User: The target is a DUF4398 domain-containing protein from Marinobacter sp.

Target sequence: MIKHKSMLYTAGITGIALSIGGCASPGERPDSDLQSAEASLQQAVAADAREYEPVLLNNAQNKVADAKSLIEREKYTEAERLLEQAAVDAQLAGARADTAKARQAVEEINSNIESLRKQMNQDQ

Starting binder: SKEEILKDLEKRVDKIEEKSDKIEETLKEFEKDGGGTKEKMKKVEEDIEEVTKEQQEVFDELDAL

In silico complex, binder last:
């Protein structure tokens, strides 16, 4: 009696994509992405991004906070995307801060070299 | 001689500046495009670490003069 229609679920009974949606996992908590984004924030703070890139750092911090709210609401795919964006923003903030400090160090090195050349020429 | 050391340090600083300029350009492109790939960002971080190490070596040699 059920040979033709119940050997496999049918589109009419199983509810096509929606029954599949019920069978499909809602995704996993993005704990790895959260840890990565928070680590990137710590590295950006250690690079002095609060001083050099305060807006970009704040954007990353806000994205992490929003992602935590999404996780509480079990919106894991959206939280994962936001955490990926937060990690990128934090990495950019840290990299820009480090690059700005490197530029300042080059200026200091050049000033020191100029002073040494001046001393060497005066000693001649 | 001190003059030879100074010329070597100047050449190394010029290379550091060129590399720093390229890093800044790459980061500017990443900001405009919403970030780079994970691989490209890791490469930038490695390049920054190399520049920082090279700068420290230059500072140490200057202090020794």
């Amino acid at each position: 009696m059920i040979k033709h229609k119940s050997m496999l679920y049918t589109a009419g009974i199983t509810g096509i994509a929606l029954s599949i949606g019920g069978c499909a996992s809602p995704g996993e908590r993005p704990d790895s992405d959260l840890q990565s984004a928070e680590a990137s924030l710590q590295q950006a703070v250690a690079a002095d991004a609060r001083e050099y890139e305060p807006v970009l750092l704040n954007n990353a911090q806000n994205k992490v906070a929003d992602a935590k709210s999404l996780i509480e609401r079990e919106k894991y795919t959206e939280a994962e995307r936001l955490l990926e964006q937060a990690a990128v923003d934090a990495q950019l903030a840290g990299a820009r801060a480090d690059t700005a400090k490197a530029r300042q160090a080059v200026e200091e090195i050049n000033s020191n070299i100029e002073s040494l050349r001046k001393q060497m020429n005066q000693d001649q | 001689s001190k003059e030879e050391i100074l010329k070597d340090l100047e050449k190394r600083v010029d290379k550091i500046e060129e590399k720093s300029d390229k890093i800044e350009e790459t980061l500017k492109e990443f900001e405009k495009d919403g970030g780079g790939t994970k691989e490209k960002m890791k490469k930038v971080e490695e390049d920054i670490e190399e520049v920082t190490k090279e700068q420290q070596e230059v500072f140490d040699e200057l202090d020794a003069l």

Model: All structures and binding effects here are computational predictions, with no experimental measurement behind them.

User: What does E10Y do to the binder?

Model: It is predicted to be deleterious. On binder helix 1, E10 lies against target I113 and forms a salt bridge with target R117. Tyrosine cannot supply that charge, a likely cost, but the variant's placement is too uncertain to describe its contacts.

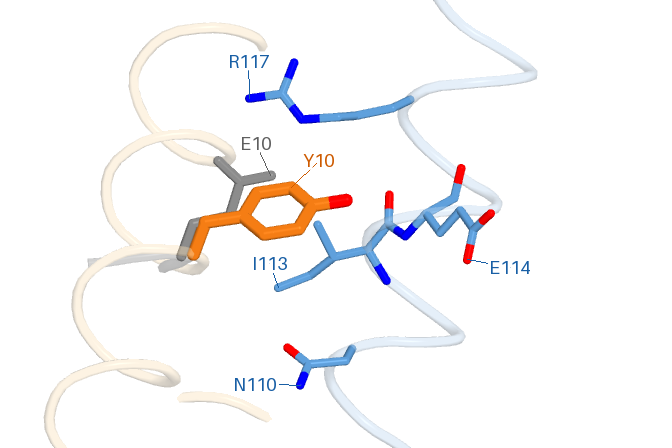
E10Y, overlaid on the earlier pose near target N110, I113, E114 and R117, with the old side chain gray, the new one orange and target residues blue. Each close-up shows one of several predicted models, with close polar atoms joined by dashes; only those that persist from model to model count as bonds in the text.

User: And I16L?

Model: The mutation is predicted to be neutral. Either side chain only grazes target V106, so reshaping it seems to matter little, although binder E24 loses its contact with target T99. The starting design remains the current lead.

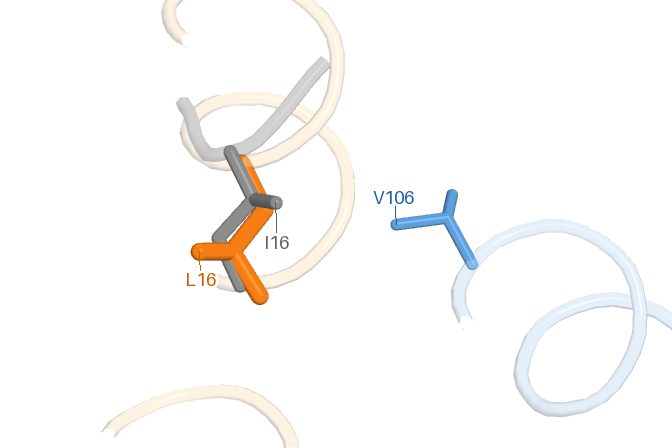
I16L beside target V106.

User: What about D21Q?

Model: This variant ranks worse. Binder D21 pairs with target R103, and an uncharged amide cannot keep that salt bridge. This may explain the result, though no reliable pose emerges for the variant.

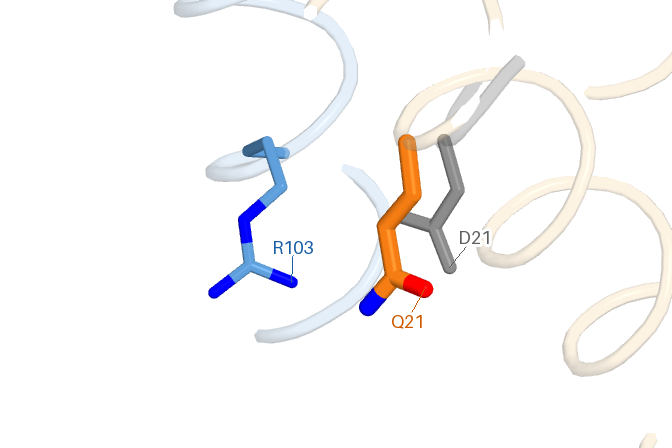
D21Q beside target R103.

User: How does L6W/I48R fare?

Model: It is computed to be highly unfavorable. Binder L6 nestles against target I113, L116 and R117, while I48, on helix 2, rests on target A95 and D98. A bulky ring and a long charged chain could each disrupt that fit, but the pose is uncertain and their effects cannot be separated.

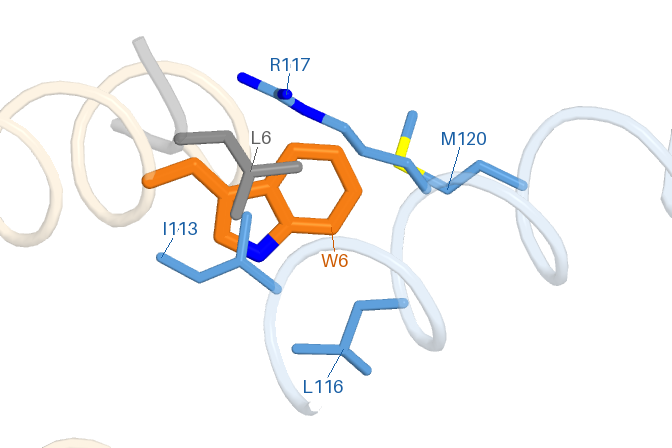
L6W among target I113, L116, R117 and M120.

User: What happens with G35F/V58L?

Model: The modelled interaction is essentially unchanged. In the binder's loop, G35 skims target V88, and phenylalanine finds no lasting partner there. On helix 2, L58 meets target I109 just as valine does. The extra hydrophobic bulk brings no apparent gain, and neither mutation is kept.

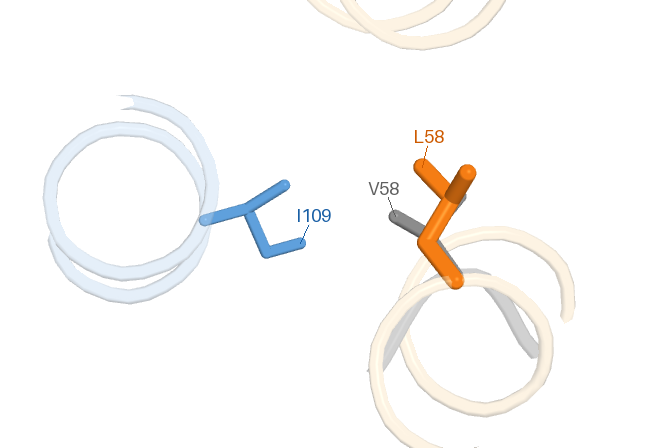
V58L beside target I109.

User: And K28E/F30Y?

Model: The modelled interaction gets much stronger, making this the current lead. Binder Y30 keeps the ring contact with target L92 and adds a hydrogen bond to target Q91, which phenylalanine, lacking a hydroxyl, cannot make. Binder M41 also gains contact with target A95.

Position 28 only brushes target R96 before and after, though replacing a positive charge with a negative one near an arginine could help. Credit belongs to the pair.

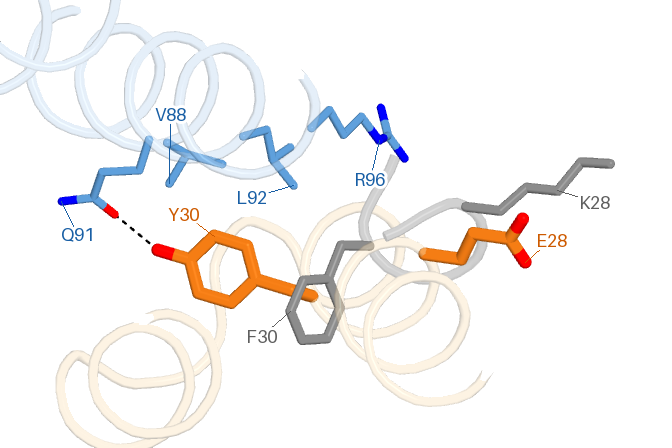
F30Y and K28E near target V88, Q91, L92 and R96.

User: What does E17R do on that background?

Model: It ranks worse than the current lead. Binder R17 still touches target V106 and gains a salt bridge with target E107, and binder V13 now meets target I109. However, binder Y30 loses its hydrogen bond, while M41 and Q55 lose contact with target A95 and I109, respectively. Those losses may outweigh the new ion pair.

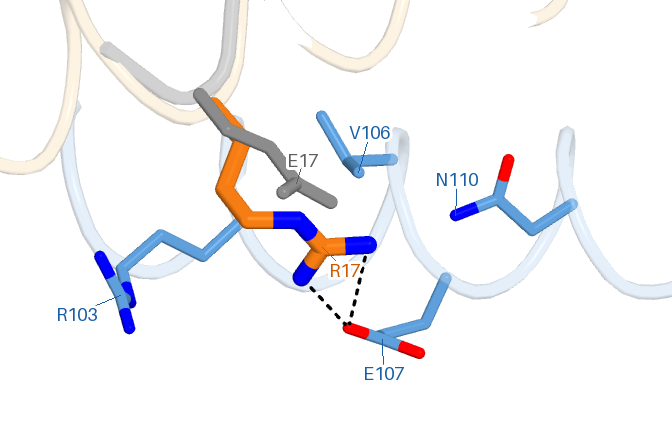
E17R among target R103, V106, E107 and N110.

User: What about L9E/E24Q?

Model: The pair is predicted to be strongly deleterious. Binder L9 has only a glancing contact with target I113, and E9 has no steady partner. Binder E24 sits on target T99 and pairs with R103, whereas Q24 meets target L92 and hydrogen-bonds to R96 in a shifted pose.

Binder K2, L27 and Y30 all lose contacts. The E24 salt bridge may help keep the helices aligned, but L9E could also contribute.

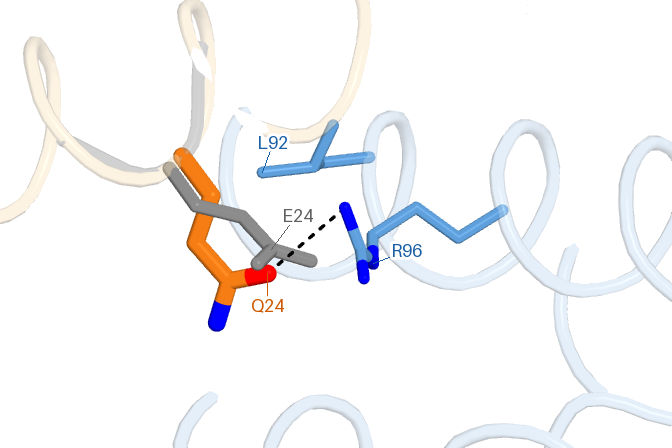
E24Q near target L92 and R96, with the old binder overlaid on the new pose.

User: How about E24R/F59V?

Model: The modelled interaction gets much weaker. Binder R24 gives up the salt bridge to target R103 and ends up near target R96, a like charge. Binder F59 covers target A105, E108 and I109, but the smaller valine holds none of them steadily. The pose slides again, with the same losses at binder K2, L27 and Y30. This fits a need for an acid at 24, without isolating it.

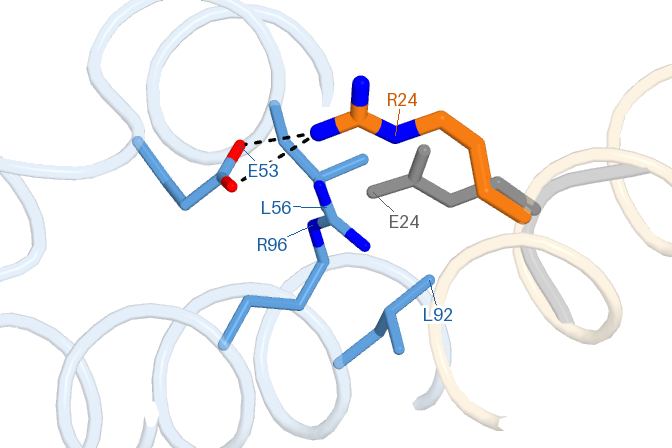
E24R near target E53, L56, L92 and R96, with the old binder overlaid on the new pose.

User: What does L27A do?

Model: It ranks far worse. Binder L27 fills the space against target L92, A95 and R96, while alanine scarcely reaches L92 and R96. Binder M41 picks up contact with target L92, evidently too little to compensate. As a single mutation, this points clearly to a need for leucine's nonpolar bulk.

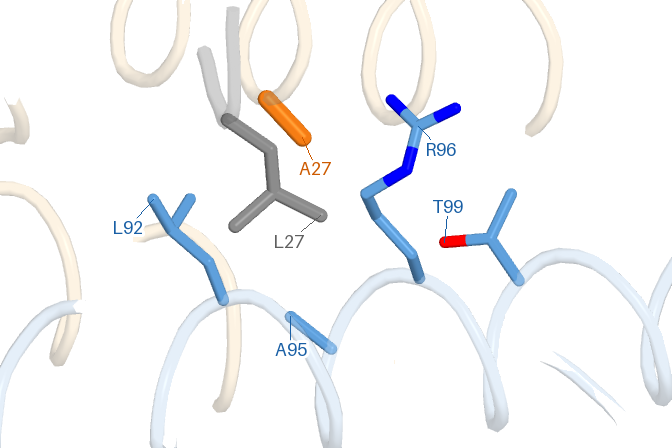
L27A among target L92, A95, R96 and T99.

User: And I16V/Y30F?

Model: This combination is computed to be very unfavorable. Binder V16 sits more firmly on target V106, but F30 loses the hydrogen bond to target Q91 and nearly lets go of L92. Binder V13 gains contacts, while Q55 trades target A102 for A105. Since E28 is still present, the result suggests that the tyrosine matters, though I16V may share the blame.

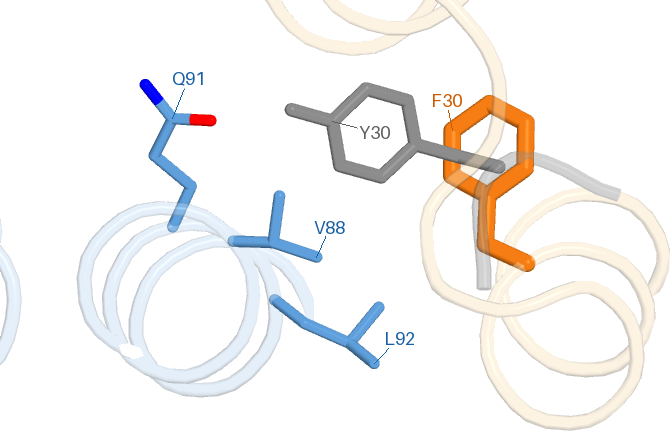
Y30F near target V88, Q91 and L92.

User: What happens with Q55N?

Model: It is predicted to be beneficial and joins K28E/F30Y in the current lead. On binder helix 2, both amides hydrogen-bond to the backbone of target A102 and touch I109, but asparagine rests on target A105 instead of A102. Binder S20 and E24 also gain packing against target R103. The shorter side chain may let the helices settle more snugly.

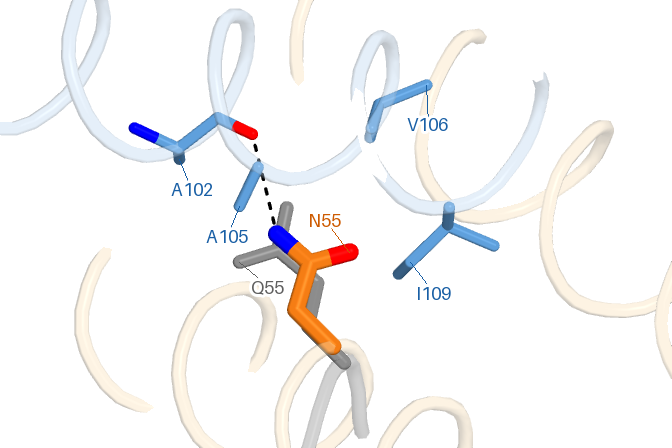
Q55N among target A102, A105, V106 and I109.

User: How does I48Y compare?

Model: It ranks far worse. Binder I48 touches target A95 and D98, whereas tyrosine keeps only D98. Binder S20 also parts from target R103, and binder L62 from target I109. The large ring probably fits poorly where a compact side chain can reach the small alanine.

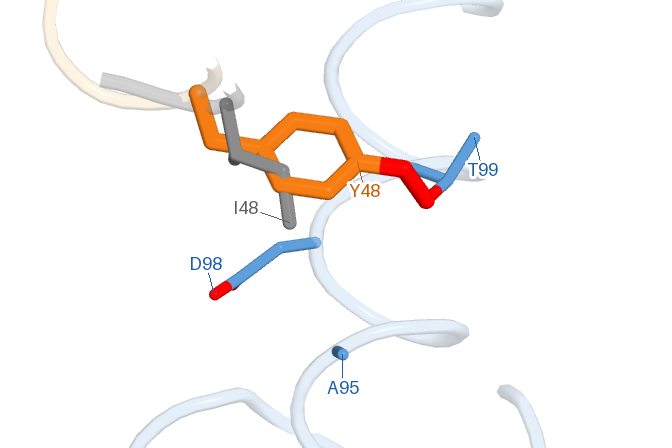
I48Y near target A95, D98 and T99.

User: What about F59K?

Model: The predicted effect is neutral, so F59 stays. Lysine keeps target I109, presumably through its hydrocarbon stem, but drops A105 and E108, forming no salt bridge with the latter. Binder L62 moves from target I109 to N112. An aromatic ring appears dispensable here.

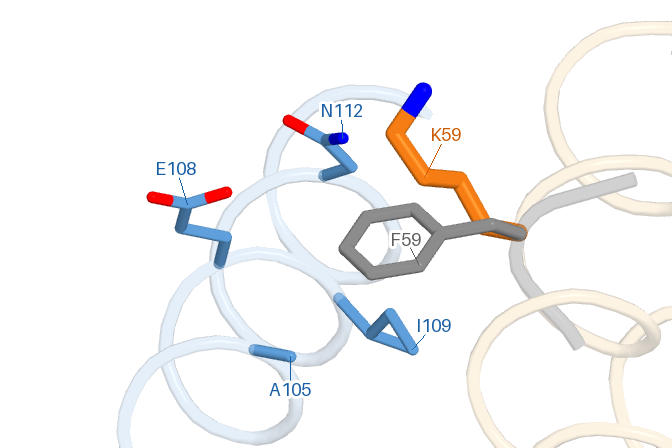
F59K near target A105, E108, I109 and N112.

User: And V58M?

Model: It ranks about level with the current lead and is not kept. Methionine contacts target I109, as valine and leucine do, so this binder position seems to accept several nonpolar shapes.

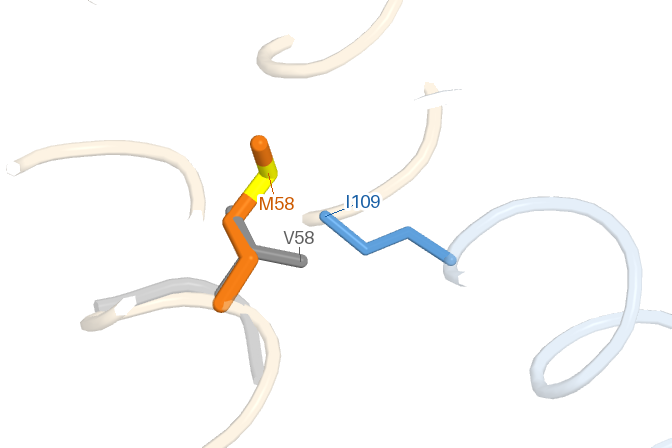
V58M beside target I109.

User: What does E57S do?

Model: The modelled interaction hardly changes, and the current lead stands. Neither side chain at this helix 2 position has a stable contact with the target, which probably explains the tolerance. Binder I16 gains contact with target V106, to no evident benefit.

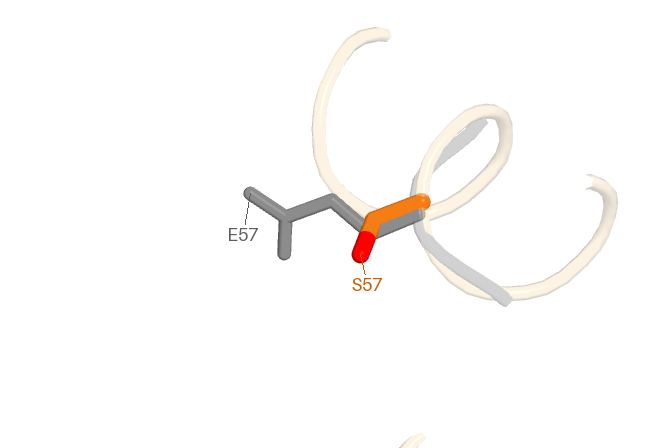
E57S, with no target residue close enough to be drawn.

User: How does N55Y fare?

Model: It is predicted to be neutral, so N55 stays. Tyrosine lies over target A102 and A105, giving up the backbone hydrogen bond and target I109. Binder V13 and I16 gain hydrophobic contacts, while L6 and S20 lose some packing and E17 loses its hydrogen bond to target N110. Gains and losses may cancel, so the hydrogen bond at 55 does not look essential.

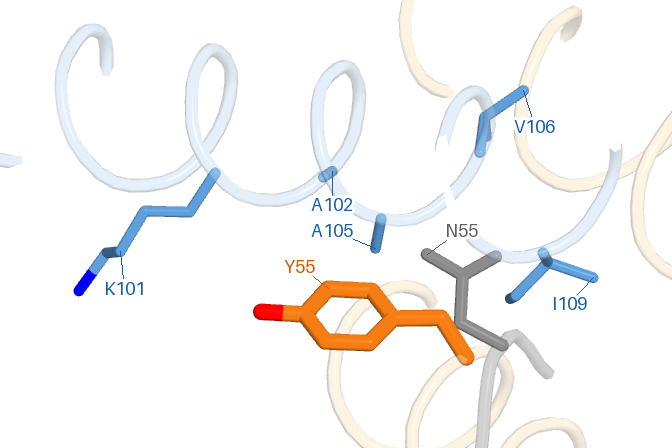
N55Y among target K101, A102, A105, V106 and I109.

User: What about E10L/V13L?

Model: The variant is computed to be unfavorable, and the current lead holds. Binder L10 leaves target I113 and R117 for V106. Position 13 moves from light contact with target V106, I109 and N110 onto A102 and R103. The binder thus adopts a different pose, perhaps because the E10 salt bridge is gone, though V13L may also contribute.

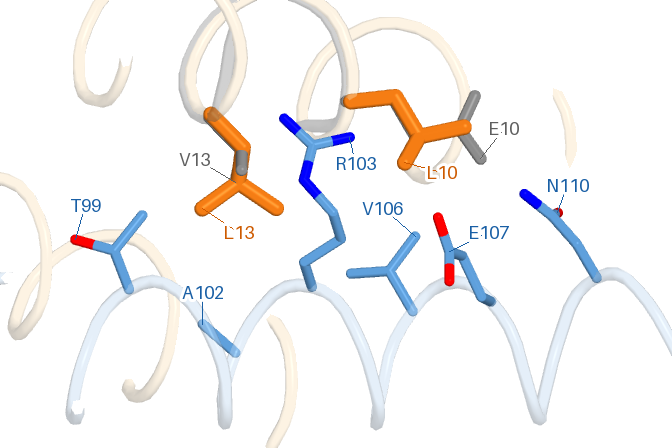
V13L and E10L near target T99, A102, R103, V106, E107 and N110, with the old binder overlaid on the new pose.

User: Which design is best overall, and what does this target want?

Model: The best is K28E/F30Y/Q55N, which ranks far better than the start and has a confidently predicted interface.

Its sequence is: SKEEILKDLEKRVDKIEEKSDKIEETLEEYEKDGGGTKEKMKKVEEDIEEVTKENQEVFDELDAL

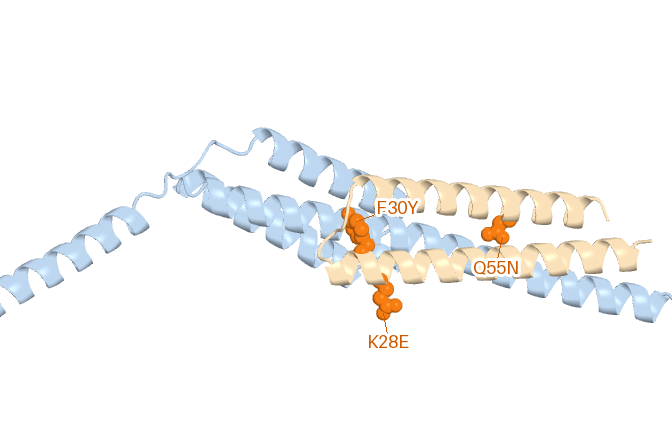
The final complex, with the target pale blue, the binder pale orange and side chains that differ from the start as orange spheres.

The predictions favor acids on binder helix 1 facing the target's arginines: E10 toward R117, and D21 and E24 toward R103. Binder E3 and E31 also pair with target R117 and R96, though neither is varied here.

They also favor fitted nonpolar side chains: binder L27 against target L92 and A95, I48 against target A95 and, less certainly, L6 against target I113 and L116. Binder Y30, accompanied by E28, offers a ring for target L92 and a hydroxyl for Q91. At binder position 55, asparagine is preferred to glutamine, with tyrosine comparable. Positions 57, 58 and 59 allow some variation.

The predictions argue against removing the acids at binder positions 10, 21 and 24, placing arginine at 17, shrinking L27 or putting a bulky side chain at 48.